# Designing a nanobody against a NIPSNAP domain

The target is a NIPSNAP domain-containing protein from the Terrabacteria group.

Target sequence: MYVIRRVYDVKPGSARKVASLMQQQGDAYTAAGQRSKVTIYFNGGTLPGDTNRVYMQWTDATIDSPYREGVPSVPEAAPFGAQMREHVISNRIEFFEMMIPEKMQAD

Starting nanobody: QLQLVESGGGLVQAGGSMRLSCAASGTISDDEVGWHRQAPGKQRELVAKIFVGFTKYDDSVKGRFTISRDNTKNTVYLQMNSLKVEDTAVYYCAAYDPGFGEGDYWGQGTQVTVSS

Folding the sequences together gives this model.
Amino acid sequence: MYVIRRVYDVKPGSARKVASLMQQQGDAYTAAGQRSKVTIYFNGGTLPGDTNRVYMQWTDATIDSPYREGVPSVPEAAPFGAQMREHVISNRIEFFEMMIPEKMQAD
Amino acid sequence: QLQLVESGGGLVQAGGSMRLSCAASGTISDDEVGWHRQAPGKQRELVAKIFVGFTKYDDSVKGRFTISRDNTKNTVYLQMNSLKVEDTAVYYCAAYDPGFGEGDYWGQGTQVTVSS
């Protein structure tokens, strides 16, 4: 089980707007079966930590090409992505292993 | 908007080597990216793609071509060795839906010509 996260660095003052658009983008992906349910979270500068960042996170049993055969096209996500682009400075994708019982290491 | 620019193409003798570069105007670290080619009169075909640490190659190029990336430079490379006349094509770099749901981003292509 893997955790996948896309991280968006956004212009100051835009984090909540981008997060709102990303929730709609993420819901479109999930409704089409492109990915599991997304969780959106952000720091717009009101909390300690890395400010002006918006996160989309989901899980997958495998890390395979997201463009392998059988992955659906999601044109419904495009309008939200287009609006996000005006506020996003950069973005990246990150991959993590989920801690599960099978991965417990004895000492 | 993300821009992809290919470079490194040109004329090369059969059996020779060539390295293509694809420079991105923004961050593409760990996004799925790839190289495609289109020979005259043929459909554009996948050559190689890289996702995280996983690679996939078309059977016609396995063992001869290597895709790699340098995330600090936002650049993807295609090292082409033991080139054949059949490798002659326009080579395109692609980033597959890098975070905006607007579909794939493509470069304009670079010509590779392999002479006998």

All structures and binding effects described here are computed, not measured.

## CDR2 and the target's loop

What happens with F to L at position 51 and G to K at position 103, numbering the nanobody sequentially?

Prediction: The candidate ranks better and becomes the incumbent, the design to beat. In CDR2, F51 lies against the target's I63–P66 loop stretch and F95, whereas the smaller leucine packs only against P66. In CDR3, K103 grazes target R85. The binder shifts, losing its D31 salt bridge to target R6 while its E32 and K49 engage target Y67. This repositioning may explain the gain.

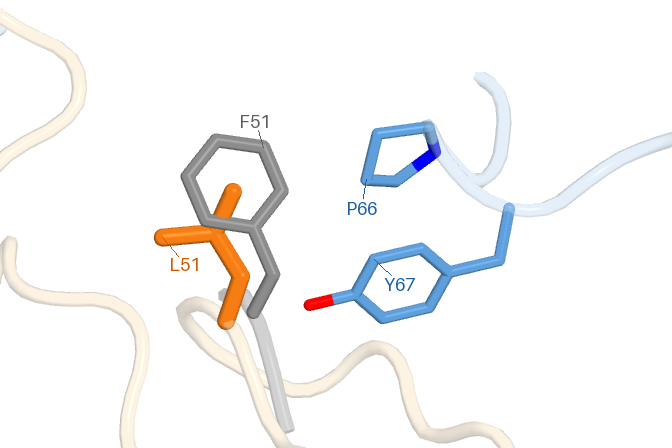
F to L at position 51 near target P66 and Y67, the old binder overlaid on the new pose (old side chain gray, new orange, target blue). In every panel, a dashed line is a polar contact in that particular model; a bond that most other predictions lack is treated as absent in the text.

## CDR3 and its supporting contacts

How do F to Y at position 100 and G to Y at position 101 fare?

Prediction: They rank far worse, with no reliable pose. The incumbent's F100 nestles against target G81, M84, R85 and V88. An added hydroxyl may suit this largely nonpolar patch poorly, or a ring replacing the neighboring glycine may crowd it.

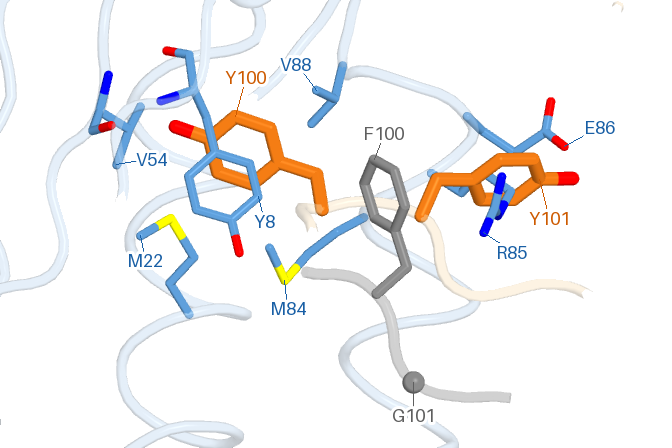
Tyrosine substitutions at 100 and 101, overlaid on the earlier pose, near target Y8, M84, R85 and V88.

What about K to N at position 49 with D to Y at position 97?

Prediction: A large predicted loss follows. Binder K49 ordinarily rests on target Y67, and binder D97 hydrogen-bonds to target N91. Shortening one and enlarging the other could disrupt both contacts, but the candidate's placement is uncertain.

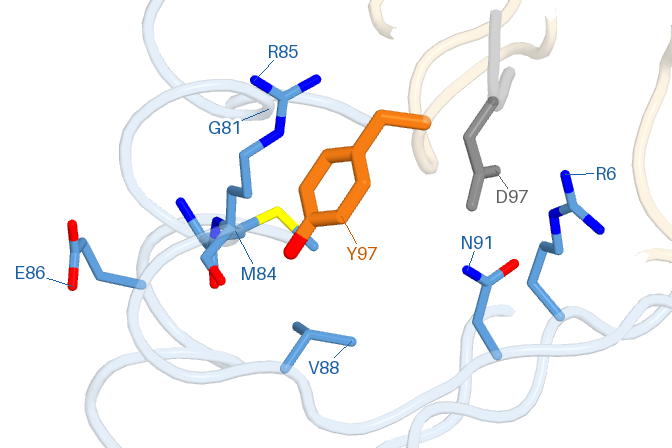
D to Y at position 97, with target R6, R85 and N91.

What follows from E to L at position 32 and G to A at position 99?

Prediction: This is expected to be a much weaker binder, and its pose is unresolved. Leucine cannot reproduce the hydrogen bond from binder E32 to target Y67. Alanine adds a methyl where the binder's backbone bonds to target Y8, possibly a tight spot.

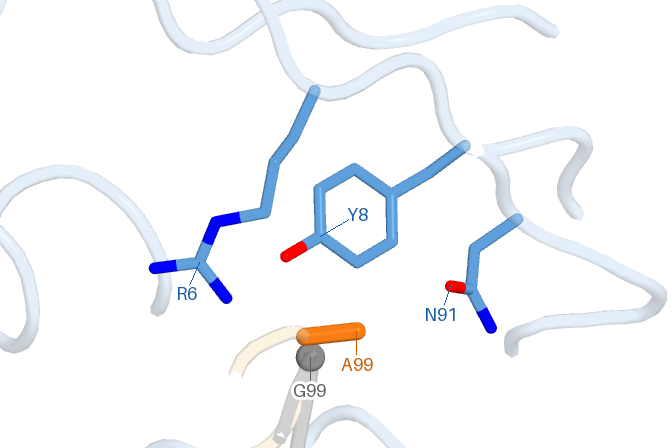
G to A at position 99, with target R6, Y8 and N91.

And if G to A at position 99 accompanies D to N at position 30?

Prediction: The pair is inferior by the score, again without a dependable pose. The incumbent's D30 hydrogen-bonds to the backbone of target I93, so either substitution could matter, though alanine is common to both losses.

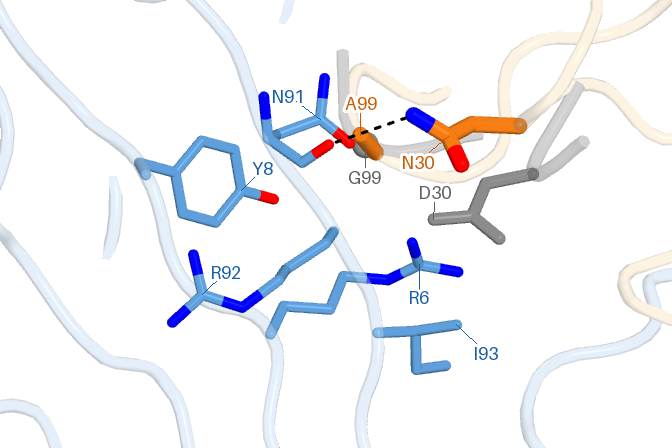
Substitutions to A99 and N30, with target Y8, N91 and I93.

What comes of F to M at position 54, G to D at position 99 and K to Q at position 103?

Prediction: Together they are predicted to diminish binding sharply. No trustworthy pose emerges. Methionine removes a ring that covers target I63 through Y67, aspartate brings bulk and charge near target Y8, and glutamine replaces a lysine that only brushes target R85.

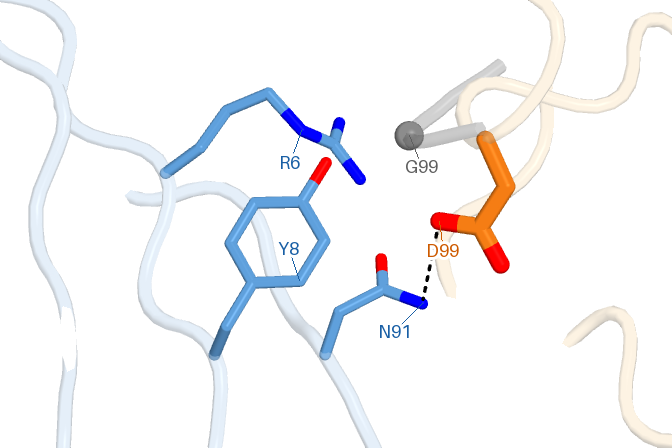
G to D at position 99, with target R6, Y8 and N91.

## Around the target's P66 and Y67

How does L to F at position 51 combine with F to M at position 54?

Prediction: The combination ranks worse. Restored F51 contacts target S65 and P66, but M54 retains only target I63 from the ring's broad footprint. Binder E32 and K56 also let go of target Y67. Reduced coverage of this loop plausibly outweighs the contacts gained elsewhere.

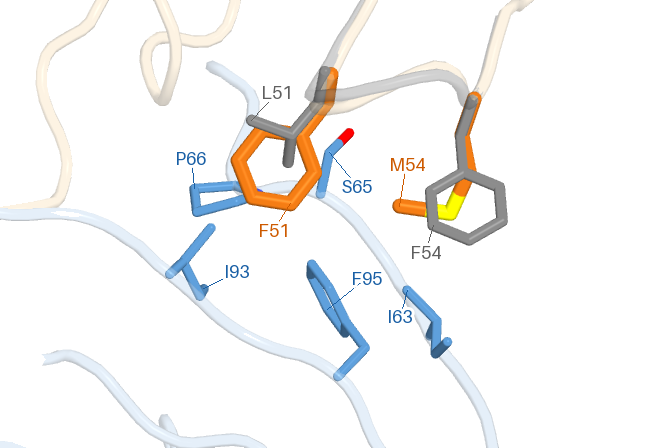
Substitutions to F51 and M54 near target I63, S65 and P66, the old binder overlaid on the new pose.

What of K to Q at position 49, F to W at position 54 and D to F at position 97?

Prediction: The candidate is far inferior by the score and cannot be placed confidently. Two side chains touching target Y67 change shape, and phenylalanine cannot supply aspartate's hydrogen bond to target N91. Their separate effects are unknown.

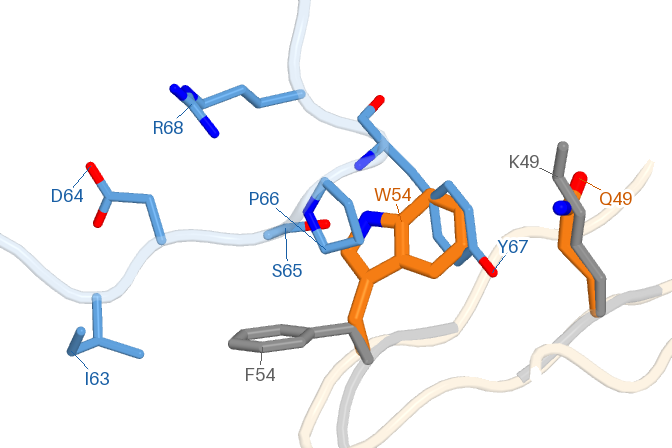
Substitutions to Q49 and W54, overlaid on the earlier pose, beside target I63 through R68.

## The target's strand and helix

Do D to N at position 30 and G to V at position 53 alter the ranking?

Prediction: It is essentially unchanged, so the incumbent stays. N30 gives up the hydrogen bond to target I93 and only skims target N91 and R92, suggesting that bond is dispensable. Neither residue at 53 makes steady contact.

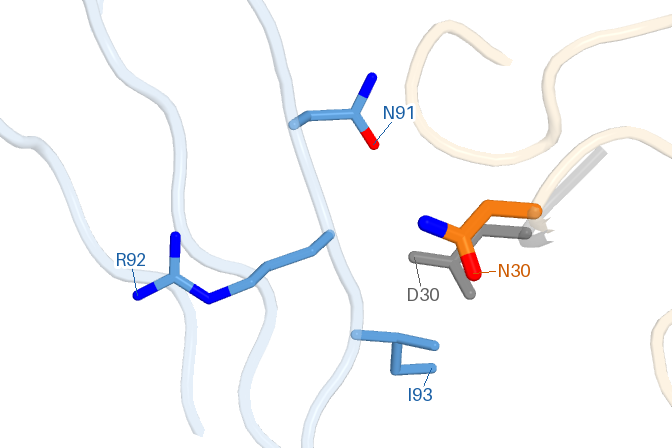
D to N at position 30, with target N91, R92 and I93.

What if D to N at position 30 comes with E to D at position 102?

Prediction: The pair is predicted to boost binding, and both are carried forward. The incumbent's E102 has no stable partner, but the shorter D102 sits against target A78, G81 and A82 and forms a salt bridge with R85. Binder N30 bonds to the backbone of target N91. A well-placed negative charge on the helix is a plausible cause, though no candidate isolates it.

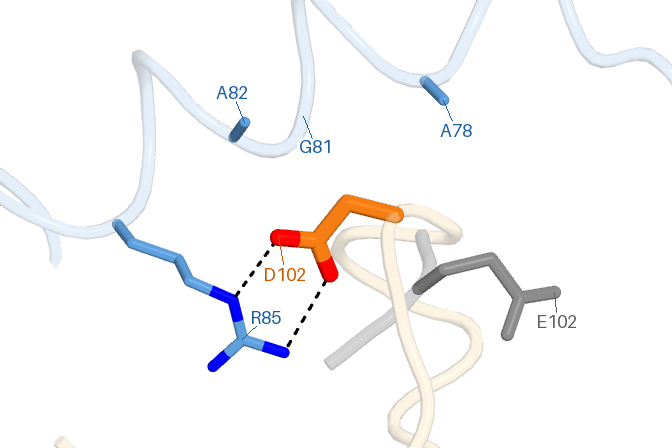
E to D at position 102, with target A78, G81, A82 and R85.

## Along the CDR2 face

What results from I to V at position 50, T to I at position 55 and K to R at position 56?

Prediction: A large predicted gain makes this the incumbent. Position 50 still grazes target Y67, position 55 loses its backbone hydrogen bond to it, and R56 stays against it without lysine's salt bridge to target E69. Binder E32 regains its bond to target Y67, and binder F54 recovers target D64 and S65. These mixed changes do not explain the gain's size.

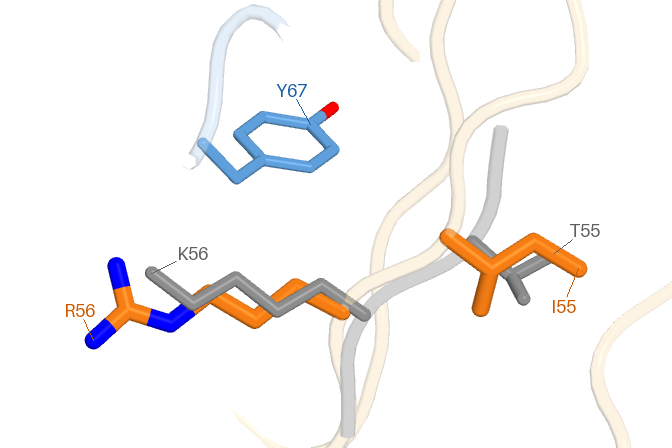
Substitutions to I55 and R56 beside target Y67, the old binder overlaid on the new pose.

Where do L to F at position 51 and G to D at position 101 lead?

Prediction: The result is expected to be a weaker binder. F51 packs against target P66, Y67 and I93, and D101 hydrogen-bonds to target Y29. However, target Y67 loses its bond to the backbone at 51 and its contacts with binder E32 and K49, which may matter more.

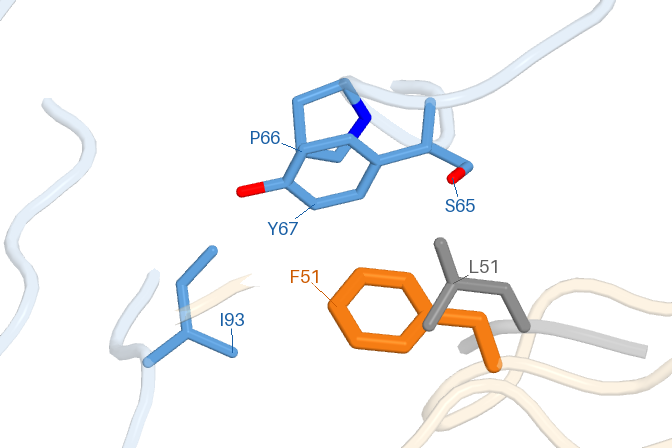
L to F at position 51, with target S65, P66, Y67 and I93.

How about V to L at position 52 with R to K at position 56?

Prediction: This candidate ranks better and takes over as incumbent. Valine has no lasting contact, while the longer leucine reaches the target's hydrophobic I93 and F95. Either residue at 56 rests on target Y67, so the added nonpolar packing seems the likelier contributor.

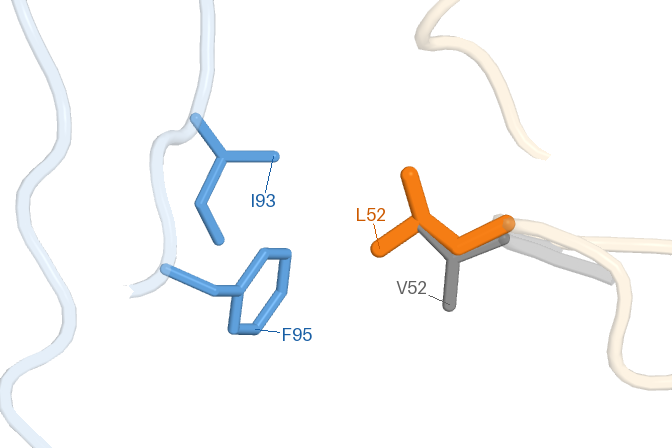
V to L at position 52, with target I93 and F95.

## Contacts with target Y8, Y67 and R85

What is the effect of K to F at position 56 and G to W at position 99?

Prediction: The pair ranks far worse. F56 keeps contact with target Y67. W99 leans on target R6 and I93 but lacks glycine's backbone hydrogen bonds to target Y8 and Q25, and binder F100 loses its bond to Q25 too. Together with the alanine and aspartate candidates, this suggests that a side chain at 99 disturbs the backbone's fit.

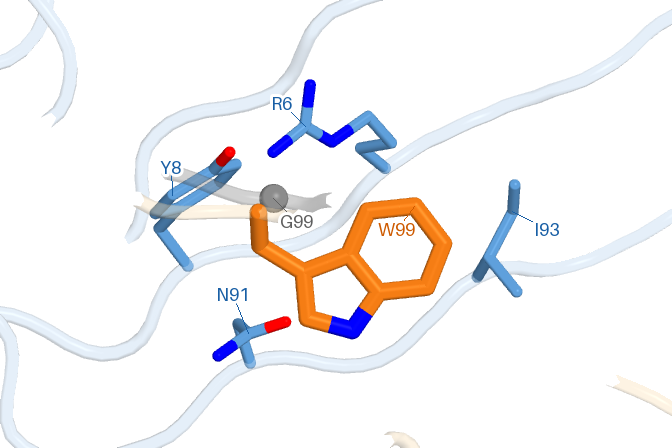
G to W at position 99, with target R6, Y8, N91 and I93.

How do I to V at position 55 and Y to H at position 105 compare with the incumbent?

Prediction: They rank about level and are not kept. Position 55 still brushes target Y67. Histidine gives up tyrosine's hydrogen bond and close packing with target R85, so these appear to contribute little.

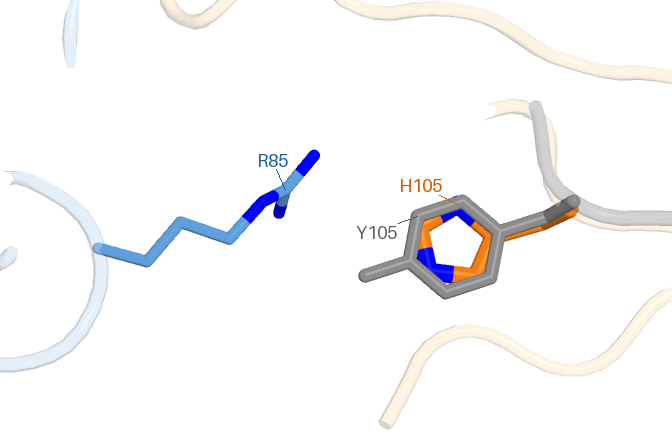
Y to H at position 105, with target R85.

What do K to F at position 49 and Y to W at position 105 bring?

Prediction: They bring a large predicted loss. The binder shifts, with F49 meeting target D64 and S65 instead of Y67, and W105 scarcely reaching target R85. Binder E32 leaves target Y67, and binder L51 leaves target P66. Disruption around this loop is a likely cause.

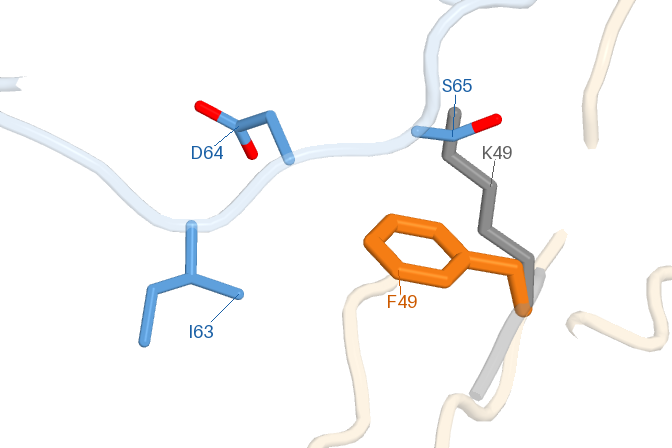
K to F at position 49 near target I63, D64 and S65, the old binder overlaid on the new pose.

## The whole interface

The best design is the incumbent that acquires L52. It ranks far better than the start, from which it differs by N30, V50, L51, L52, I55, D102 and K103.

Final sequence: QLQLVESGGGLVQAGGSMRLSCAASGTISNDEVGWHRQAPGKQRELVAKVLLGFIKYDDSVKGRFTISRDNTKNTVYLQMNSLKVEDTAVYYCAAYDPGFGDKDYWGQGTQVTVSS

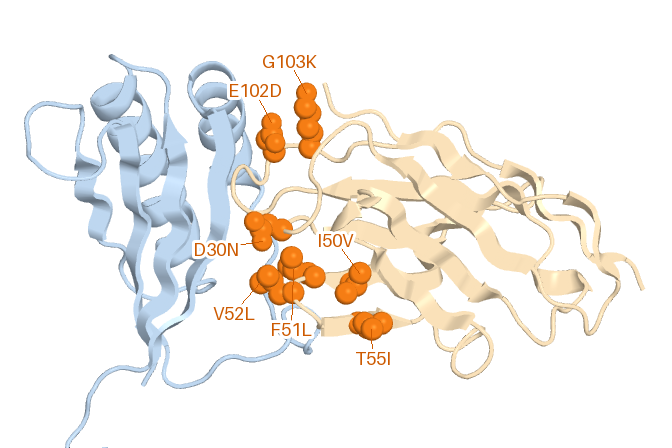
The final complex, with the target pale blue, the binder pale orange and side chains that differ from the start as orange spheres.

The predictions favor a binder that surrounds the target's P66 and Y67, using a hydrogen-bonding glutamate at 32, long basic side chains at 49 and 56, leucine at 51 and phenylalanine at 54. Leucine at 52 extends the packing to target I93 and F95. In CDR3, they favor aspartate at 97 for target N91, glycine at 99 for backbone bonds to target Y8 and Q25, phenylalanine at 100 against target M84 and V88, and aspartate at 102 opposite target R85.

They disfavor replacing the glycines at 99 and 101, putting aromatic rings at 49, 51 or 97, and trading away the contacts around target Y67. These preferences are inferences, since every candidate combines substitutions.